Supplementary Note: Residue replacements in a nanobody against guanyl-specific ribonuclease Sa3

The surface considered here is a compact patch on the bacterial enzyme guanyl-specific ribonuclease Sa3. It combines the end of a helix, a neighboring loop rich in glycine, proline and aromatic residues, and parts of nearby strands. The binder is a nanobody, which meets its target mainly through three variable loops, CDR1, CDR2 and CDR3. All structures and binding effects described below are computed, not measured, and whether any of these designs really binds is unknown.

Target, guanyl-specific ribonuclease Sa3: MGTVRESRLPVEARRTLVLIDKGGPFPYAKDGVVFGNFEGHLPKHRRGYYHEYTVSTPGSHDRGARRMVTGQGGEIYYTDDHYNSFRAVLR

Starting nanobody: QVQLVESGGGLVQAGGSLRLSCAASGRTPNIPELGWFRQAPGKERDIVAAIQLTEGTTYYADSVKGRFTISRDNAKNTVYLQMNSLKPEDTAVYYCNAHNRKPGGGILIRSWGQGTQVTVSS

Backbone model:
Amino acid sequence: MGTVRESRLPVEARRTLVLIDKGGPFPYAKDGVVFGNFEGHLPKHRRGYYHEYTVSTPGSHDRGARRMVTGQGGEIYYTDDHYNSFRAVLR
Amino acid sequence: QVQLVESGGGLVQAGGSLRLSCAASGRTPNIPELGWFRQAPGKERDIVAAIQLTEGTTYYADSVKGRFTISRDNAKNTVYLQMNSLKPEDTAVYYCNAHNRKPGGGILIRSWGQGTQVTVSS
């Protein structure tokens, strides 16, 4: 799995991290839901270990393909292709 | 677990007003955000407004800016939605929403109320 420094993320992704740290406000109904990791792209853990958040796409009228996924161990993963691949976020 | 109780929905004519209330109760006080979403038939649940309880930061969907106002009573963990100049397009089930942290953990849990129907007639 590749990595990306937080400072190299798109501004919208960095804004999402700020909201995660502060506990909101989250504009999408599905922000904070369990991410199942059914395709196994992330390290395997029990259900409920991962939660996902929308990273807004400029100009889009929907949620787009960009997501932040958090793990209970403080892990942060970023996808810009709707869960097909992830990069671990280095803070 | 936080429990959310909505009230204030009903039938109103276009151009009218309603005020929704949402009281959060349960284990105090790790609720950084309270807010409102709505769901019209056949549509996804969309944000209406939210307020972050520690800093007071608000968010409004573009479709309601200038017509709806979110406010809070921090002592009661209660949020209000004043809805003015209502339009038929505002017809939906309105859901109260909270994000809260589990006891002993840092995980945010999103909780939903049961919903209250708002119907705006022409």
């Amino acid at each position: 799995m590749g990595t990306v420094r937080e400072s190299r993320l798109p501004v919208e992704a960095r804004r999402t991290l700020v909201l995660i740290d502060k506990g909101g406000p989250f504009p999408y109904a599905k922000d904070g839901v369990v991410f199942g990791n059914f395709e196994g792209h992330l390290p395997k853990h029990r259900r409920g270990y991962y939660h996902e958040y929308t990273v807004s796409t400029p100009g889009s009228h929907d949620r787009g393909a960009r997501r932040m996924v958090t793990g209970q161990g403080g892990e942060i993963y970023y996808t810009d292709d709707h869960y097909n691949s992830f990069r671990a976020v280095l803070r | 677990q936080v429990q959310l109780v909505e009230s204030g929905g009903g039938l109103v004519q276009a151009g009218g007003s309603l005020r929704l209330s949402c009281a959060a109760s349960g284990r105090t006080p790790n609720i950084p955000e309270l807010g409102w979403f709505r769901q019209a038939p056949g549509k996804e649940r969309d944000i209406v407004a939210a307020i972050q309880l520690t800093e007071g930061t608000t968010y409004y969907a573009d479709s309601v800016k200038g017509r709806f106002t979110i406010s809070r009573d921090n002592a009661k963990n209660t949020v209000y939605l004043q809805m003015n100049s209502l339009k038929p397009e505002d017809t939906a089930v309105y859901y109260c929403n909270a994000h809260n942290r589990k006891p002993g953990g840092g995980i945010l849990i999103r909780s939903w109320g049961q919903g209250t129907q708002v119907t705006v007639s022409s």

Residues are numbered sequentially along each chain as shown. On the target, the patch includes Ile20, Asp21 and Lys22 on the helix, the loop from Gly23 to Gly32, and the strand residues Tyr53 and Thr70. The starting nanobody is the first current lead, but the model does not place it on the target with confidence. Each design below changes the current lead of its moment.

1. Design 1 carries the replacement Gln52Tyr in CDR2 of the binder. Predicted binding is weaker than for the starting nanobody, which remains the current lead. The change swaps a polar, uncharged side chain for a large aromatic one. Neither version is docked reliably at this position, so the contacts offer no explanation for the decline.

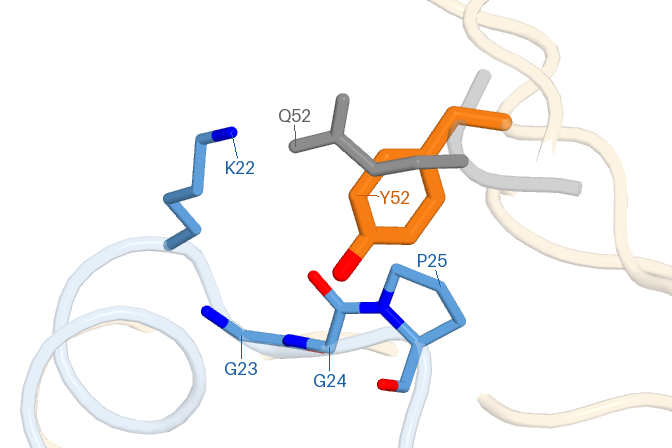
Close-up of Gln52Tyr in the binder, with the old side chain in gray, the new one in orange, and target residues Lys22, Gly23, Gly24 and Pro25 in blue. Throughout, dashed lines are the polar contacts of just the one model drawn; the text counts only contacts that most of the models share.

2. Design 2 carries Arg110Lys, near the end of CDR3. It scores below the current lead, and the starting nanobody is kept again. Both side chains are long and positively charged, so the replacement preserves charge while changing the shape of the polar group. With no trustworthy placement before or after, the model does not show which interaction, if any, has been lost.

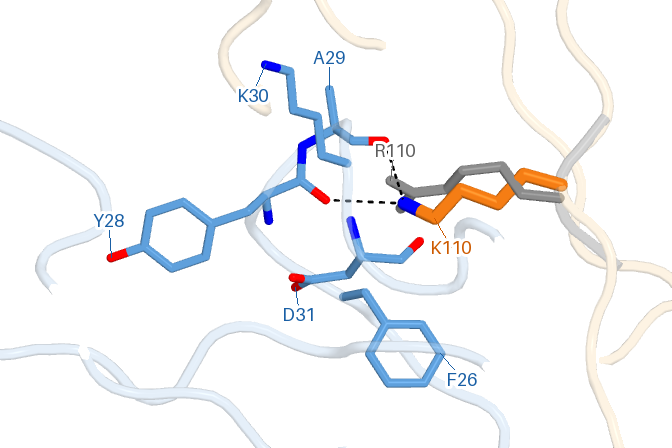
Close-up of Arg110Lys in the binder, with target residues Phe26, Tyr28, Ala29, Lys30 and Asp31.

3. Design 3 carries Gly105Thr, in the middle of CDR3. Predicted binding is stronger, and this design becomes the current lead. Glycine has no side chain beyond a hydrogen, whereas threonine brings a small one with a hydroxyl group. In the new model Thr105 only grazes the target's Gln72. That contact is too slight to account for the gain by itself, and the uncertain starting placement leaves nothing firm to compare it with.

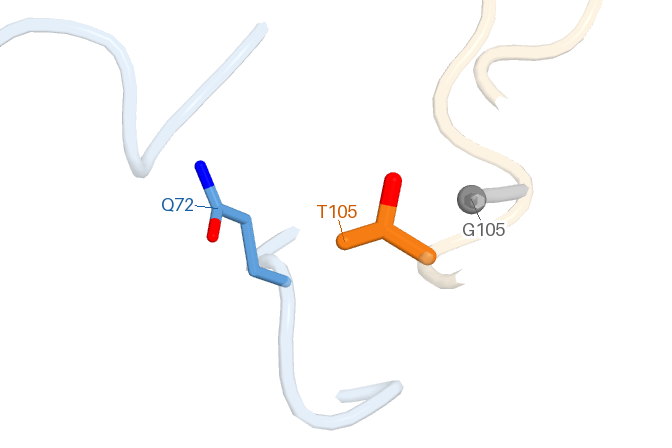
Close-up of Gly105Thr in the binder, with target residue Gln72.

4. Design 4 carries Arg101Lys in CDR3. The replacement is predicted to be harmful, so Arg101 stays in the current lead. The arginine side chain hydrogen-bonds to the target backbone at Ile20 and Asp21, while Lys101 keeps only a marginal contact with Asp21. Elsewhere, Glu33 loses its packing against Gly24, and Leu108 loses its packing against Ile20. Positive charge is retained, so the missing hydrogen bonds are a more likely reason for the decline than charge.

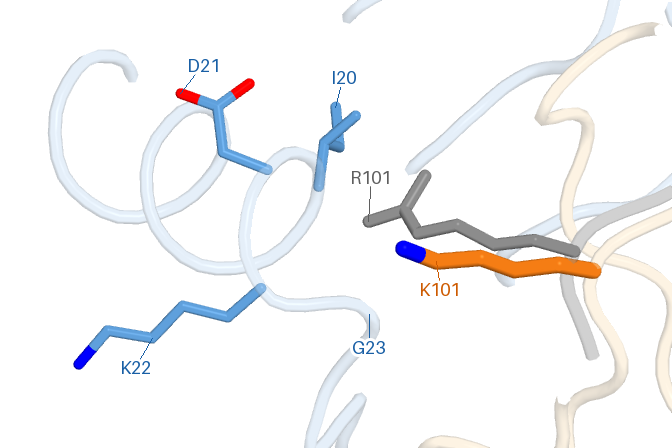
Close-up of Arg101Lys in the binder, with target residues Ile20, Asp21, Lys22 and Gly23.

5. Design 5 carries Leu108Ile, toward the end of CDR3. It scores far below the current lead, which is unchanged. Leu108 rests against Ile20, Gly23 and Phe26 of the target, a largely nonpolar setting. Isoleucine is just as nonpolar and similar in size, yet the model no longer places this residue confidently. Simple chemistry does not explain so large a loss.

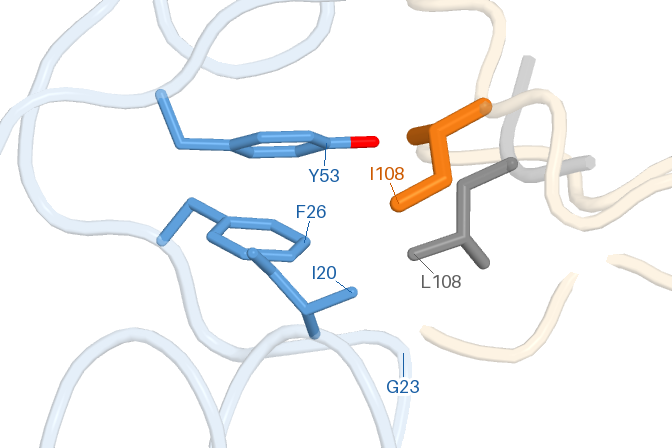
Close-up of Leu108Ile in the binder, with target residues Ile20, Gly23, Phe26 and Tyr53.

6. Design 6 carries Pro32Asn/Leu108Ile, pairing a CDR1 position with the CDR3 position just examined. Predicted binding is much weaker, and neither replacement is carried forward. In the current lead, Pro32 lies against the target's Gly23, and Leu108 covers Ile20, Gly23 and Phe26. Neither new residue has a reliable placement. Leu108Ile is already predicted to be harmful alone in this background, so the pair does not reveal what Pro32Asn contributes.

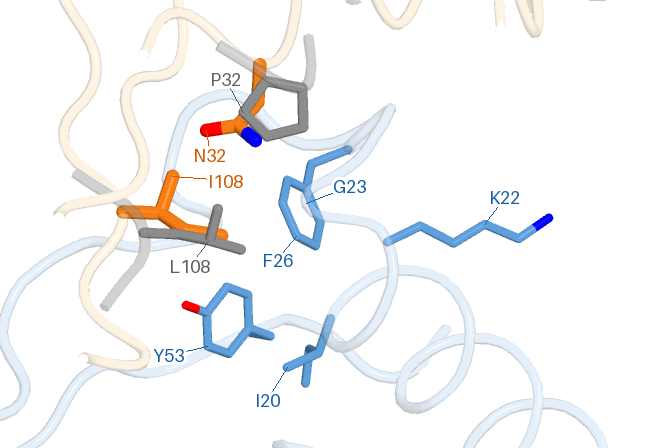
Close-up of Leu108Ile and Pro32Asn in the binder, with target residues Ile20, Lys22, Gly23, Phe26 and Tyr53.

7. Design 7 carries Pro32Asn/His99Tyr, joining the same CDR1 replacement to one at the start of CDR3. It scores far below the current lead, which stays in place. Before the change, Pro32 touches Gly23 and His99 packs against the ring of Phe26. Afterward, the model gives no dependable position for either new side chain. Tyrosine is also aromatic, so loss of aromatic character cannot be the reason at position 99, and the damage cannot be divided between the two replacements.

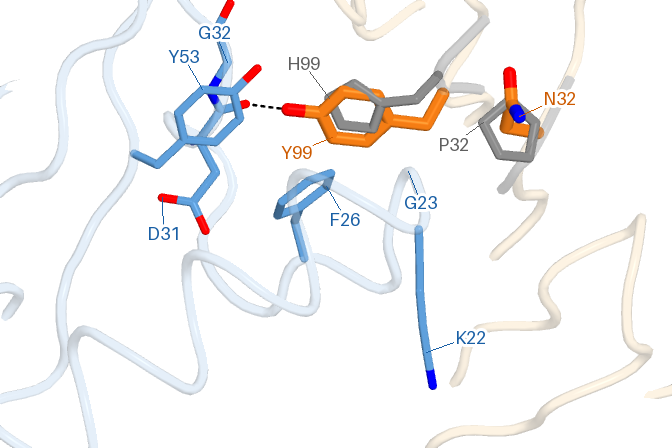
Close-up of His99Tyr and Pro32Asn in the binder, with target residues Lys22, Gly23, Phe26, Asp31, Gly32 and Tyr53.

8. Design 8 carries Glu33Ala/Leu108Ile, in CDR1 and CDR3. Predicted binding is stronger, and both replacements enter the current lead. Glu33 packs on Gly24 and Pro25 and hydrogen-bonds through its side chain to the backbone of Phe26. Ala33 keeps the packing but gives up that bond. Ile108 retains the contacts of Leu108 with Ile20, Gly23 and Phe26, and adds Tyr53. Around them, Ala50 gains contact with Pro25, and His99 with Gly23 and Pro25, while Gln52 loses Gly24 and Tyr59 loses Pro25 and Pro27. Leu108Ile alone is predicted to be harmful in this same background, so its effect appears to depend on its partner. Glu33Ala has not been tested alone.

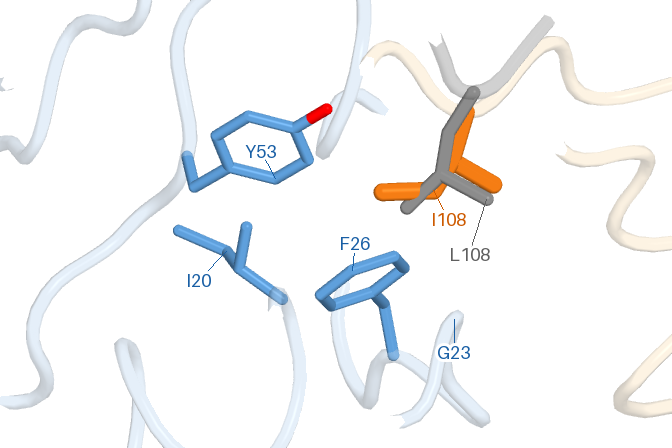
Close-up of Leu108Ile in the binder, with target residues Ile20, Gly23, Phe26 and Tyr53.

9. Design 9 carries His99Tyr/Arg110His, both in CDR3. The combination is predicted to be strongly harmful, and the current lead keeps His99 and Arg110. Tyr99 still packs on Phe26 and hydrogen-bonds to its backbone, but loses the histidine's contacts with Gly23, Gly24 and Pro25. Arg110 packs on Phe26 and bonds to the backbone of Tyr28 and Asp31; His110 bonds instead to the backbone of Ala29 and Asp31. Ile108 also loses Ile20 and Gly23. Reduced packing on the loop may underlie the decline, but the share of each replacement is unknown.

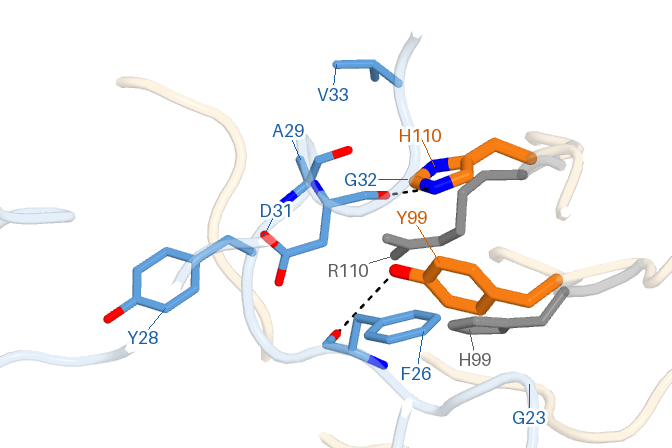
Close-up of His99Tyr and Arg110His in the binder, with target residues Gly23, Phe26, Tyr28, Ala29, Asp31, Gly32 and Val33.

10. Design 10 carries Gln52Leu in CDR2. It scores below the current lead, so Gln52 is retained. The glutamine side chain hydrogen-bonds to the backbone of the target's Lys22 and packs on Pro25. Leu52 still packs on Pro25 but, being nonpolar, cannot make the side-chain hydrogen bond, which probably contributes to the loss. New contacts between Arg110 and Ala29 do not offset it in the prediction.

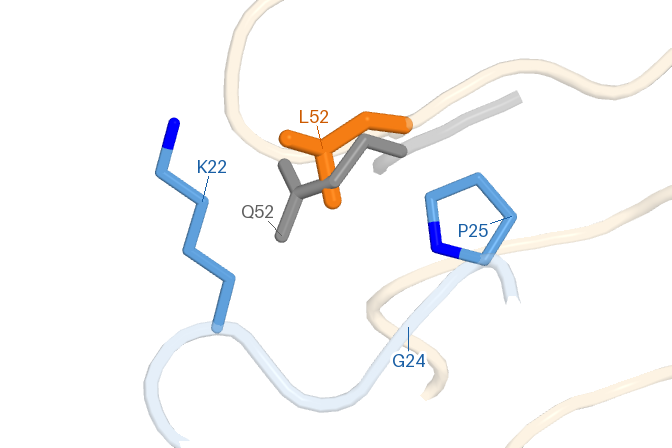
Close-up of Gln52Leu in the binder, with target residues Lys22, Gly24 and Pro25.

11. Design 11 carries Ala50Asp in CDR2. Predicted binding is far weaker, and the current lead does not change. Ala50 is small and nonpolar and sits against Pro25 of the target. Aspartate puts a negative charge there, and the model no longer places the residue with confidence. A charged group next to nonpolar proline is a plausible cause of the loss.

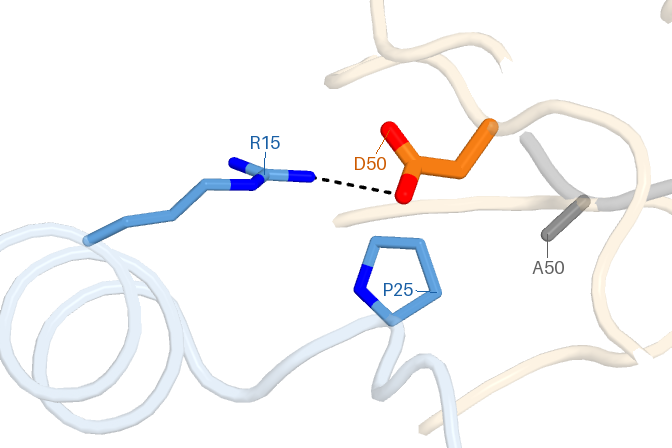
Close-up of Ala50Asp in the binder, with target residues Arg15 and Pro25.

12. Design 12 carries Arg101Lys, the CDR3 replacement of design 4, now alongside Ala33 and Ile108. It scores far above the previous lead and becomes the current lead. Lys101 hydrogen-bonds to the backbone of Ile20 and packs on Gly23, although the arginine's bond to Asp21 is gone. Nearby, the backbone of Gly106 gains hydrogen bonds to Tyr53 and Thr70, and Ile107 gains packing on Thr70, while Arg110 loses its packing on Phe26. The new contacts along CDR3 may explain why lysine is favored here but not in the earlier background.

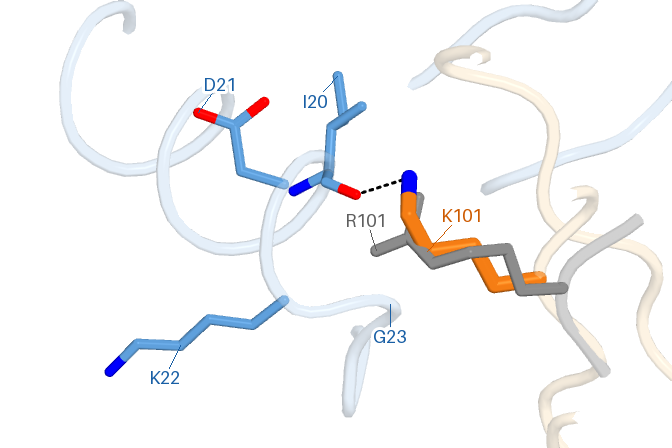
Close-up of Arg101Lys in the binder, with target residues Ile20, Asp21, Lys22 and Gly23.

13. Design 13 carries Glu55Val/Arg110Tyr, in CDR2 and CDR3. Predicted binding is much weaker, and both original residues stay. Glu55 forms a salt bridge with the target's Lys22, which uncharged valine cannot replace. Arg110 hydrogen-bonds to the backbone of Tyr28 and Asp31, and neither Val55 nor Tyr110 is confidently placed. Losing both polar anchors fits the large decline, but the pair does not show which matters more.

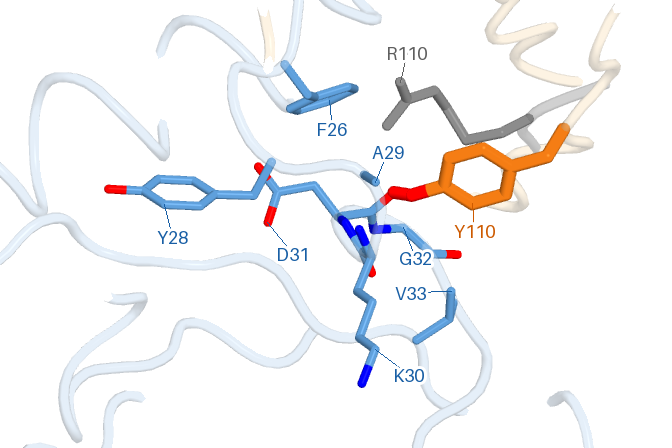
Close-up of Arg110Tyr in the binder, with target residues Phe26, Tyr28, Ala29, Lys30, Asp31, Gly32 and Val33.

14. Design 14 carries Gly106Met in CDR3. The replacement is predicted to be harmful, and Gly106 remains in the current lead. The glycine backbone hydrogen-bonds to Tyr53 and Thr70. Met106 keeps the backbone bond to Thr70 and packs its side chain on Ile20, Thr70 and Ile76, but the link to Tyr53 disappears. The added nonpolar contact apparently does not repay what the larger side chain disturbs.

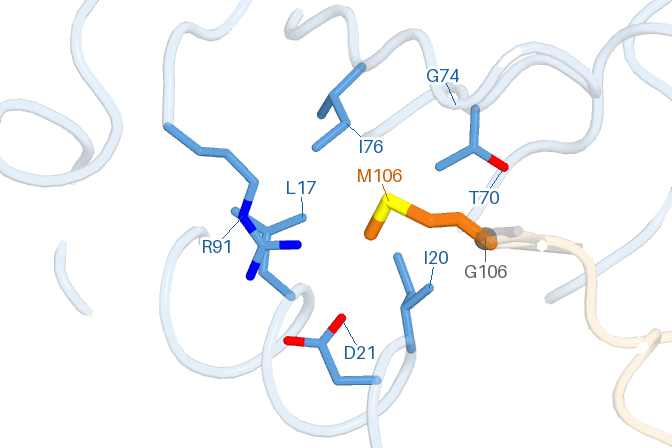
Close-up of Gly106Met in the binder, with target residues Leu17, Ile20, Asp21, Thr70, Gly74, Ile76 and Arg91.

15. Design 15 carries Arg110Thr in CDR3. It scores far below the current lead, which keeps its arginine. The side-chain hydrogen bonds to the backbone of Tyr28 and Asp31 vanish, and Thr110 just brushes Asp31. His99 also loses its packing on Gly23 and Pro25 and its bond to the backbone of Phe26, while Lys101 gains one to Asp21. Threonine is short and uncharged, so it probably cannot replace the arginine's reach.

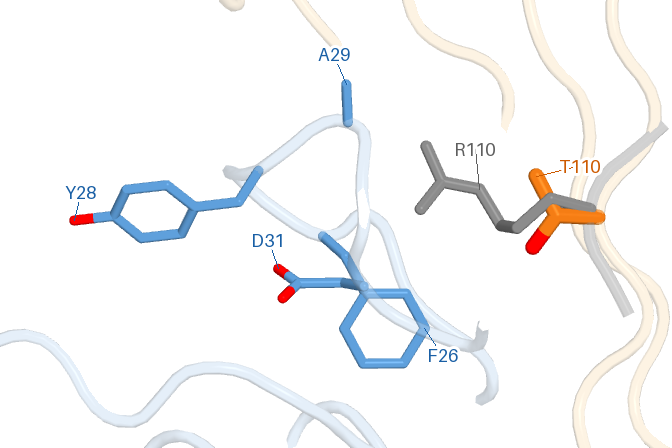
Close-up of Arg110Thr in the binder, with target residues Phe26, Tyr28, Ala29 and Asp31.

16. Design 16 carries Ala50Ile in CDR2. Predicted binding is far weaker, and Ala50 is retained. Ile50 still packs on Pro25, so contact with the proline is not what is missing. Instead, Ala33 loses Gly24 and His99 loses Gly23, while Arg110 gains a hydrogen bond to the backbone of Phe26. The bulkier side chain may disturb the fit of its neighbors.

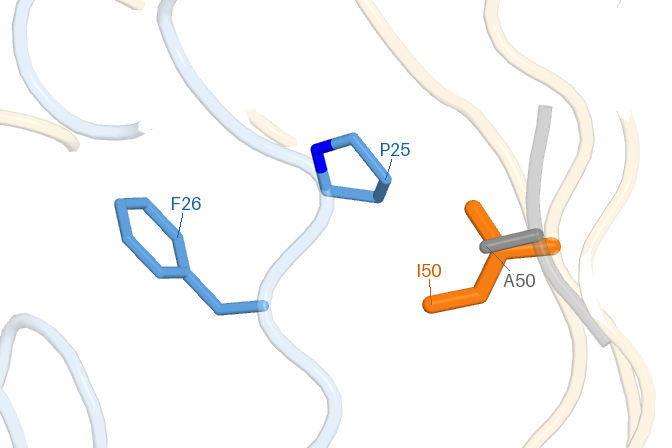
Close-up of Ala50Ile in the binder, with target residues Pro25 and Phe26.

17. Design 17 carries Ile108Met in CDR3. The replacement is predicted to be strongly harmful, and Ile108 stays. Isoleucine packs on Ile20, Gly23, Phe26 and Tyr53, and its backbone hydrogen-bonds to Tyr53; Met108 keeps only Gly23. Lys101 loses its contacts with Ile20 and Gly23, and His99 loses Gly23, despite new Arg110 bonds to the backbone of Phe26 and Ala29. Methionine is also nonpolar, so the loss more likely reflects poorer packing than a change in polarity.

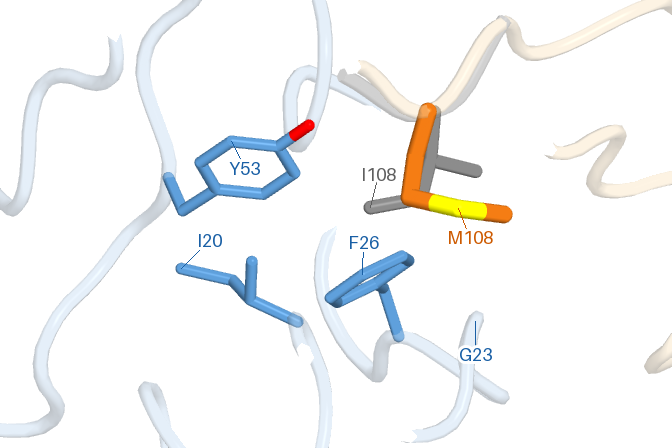
Close-up of Ile108Met in the binder, with target residues Ile20, Gly23, Phe26 and Tyr53.

The best design overall is design 12, which combines Gly105Thr, Glu33Ala, Leu108Ile and Arg101Lys. It scores far above the starting nanobody, and its predicted interface is confident.

Final nanobody: QVQLVESGGGLVQAGGSLRLSCAASGRTPNIPALGWFRQAPGKERDIVAAIQLTEGTTYYADSVKGRFTISRDNAKNTVYLQMNSLKPEDTAVYYCNAHNKKPGTGIIIRSWGQGTQVTVSS

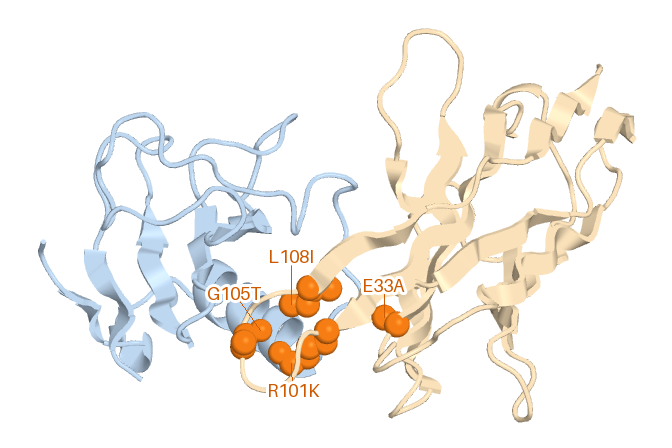
The whole final complex, with the target in pale blue, the binder in pale orange, and the side chains that differ from the start shown as orange spheres.

Taken together, the predictions favor a binder that fits closely over the target's glycine- and proline-rich loop and reaches its exposed backbone with polar side chains. Position 110 favors arginine, which bonds to the backbone of Tyr28 and Asp31; lysine and threonine each score lower alone, while histidine and tyrosine do so only in pairs. Position 52 favors glutamine over tyrosine or leucine. Position 50 calls for a small, uncharged residue against Pro25, since both aspartate and isoleucine are strongly disfavored. Position 106 favors glycine over methionine, with its backbone bonded to Tyr53 and Thr70.

Position 108 needs a nonpolar side chain that packs well on Ile20, Gly23, Phe26 and Tyr53. Isoleucine serves in the final design and methionine does not, but the choice between isoleucine and leucine depends on the rest of the binder. Position 101 is similarly dependent on context: lysine is favored only after Ala33 and Ile108 are present. Glu55, opposite Lys22, and Pro32 and His99, against the loop, are best kept, though their replacements were tested only in pairs. Thr105 is helpful in the prediction, but it has no clear contact in the final model to explain why. Above all, the predictions advise against placing charge or bulk beside Pro25, removing the polar side chains that reach the loop backbone, and assuming that a replacement will behave the same way in a different background.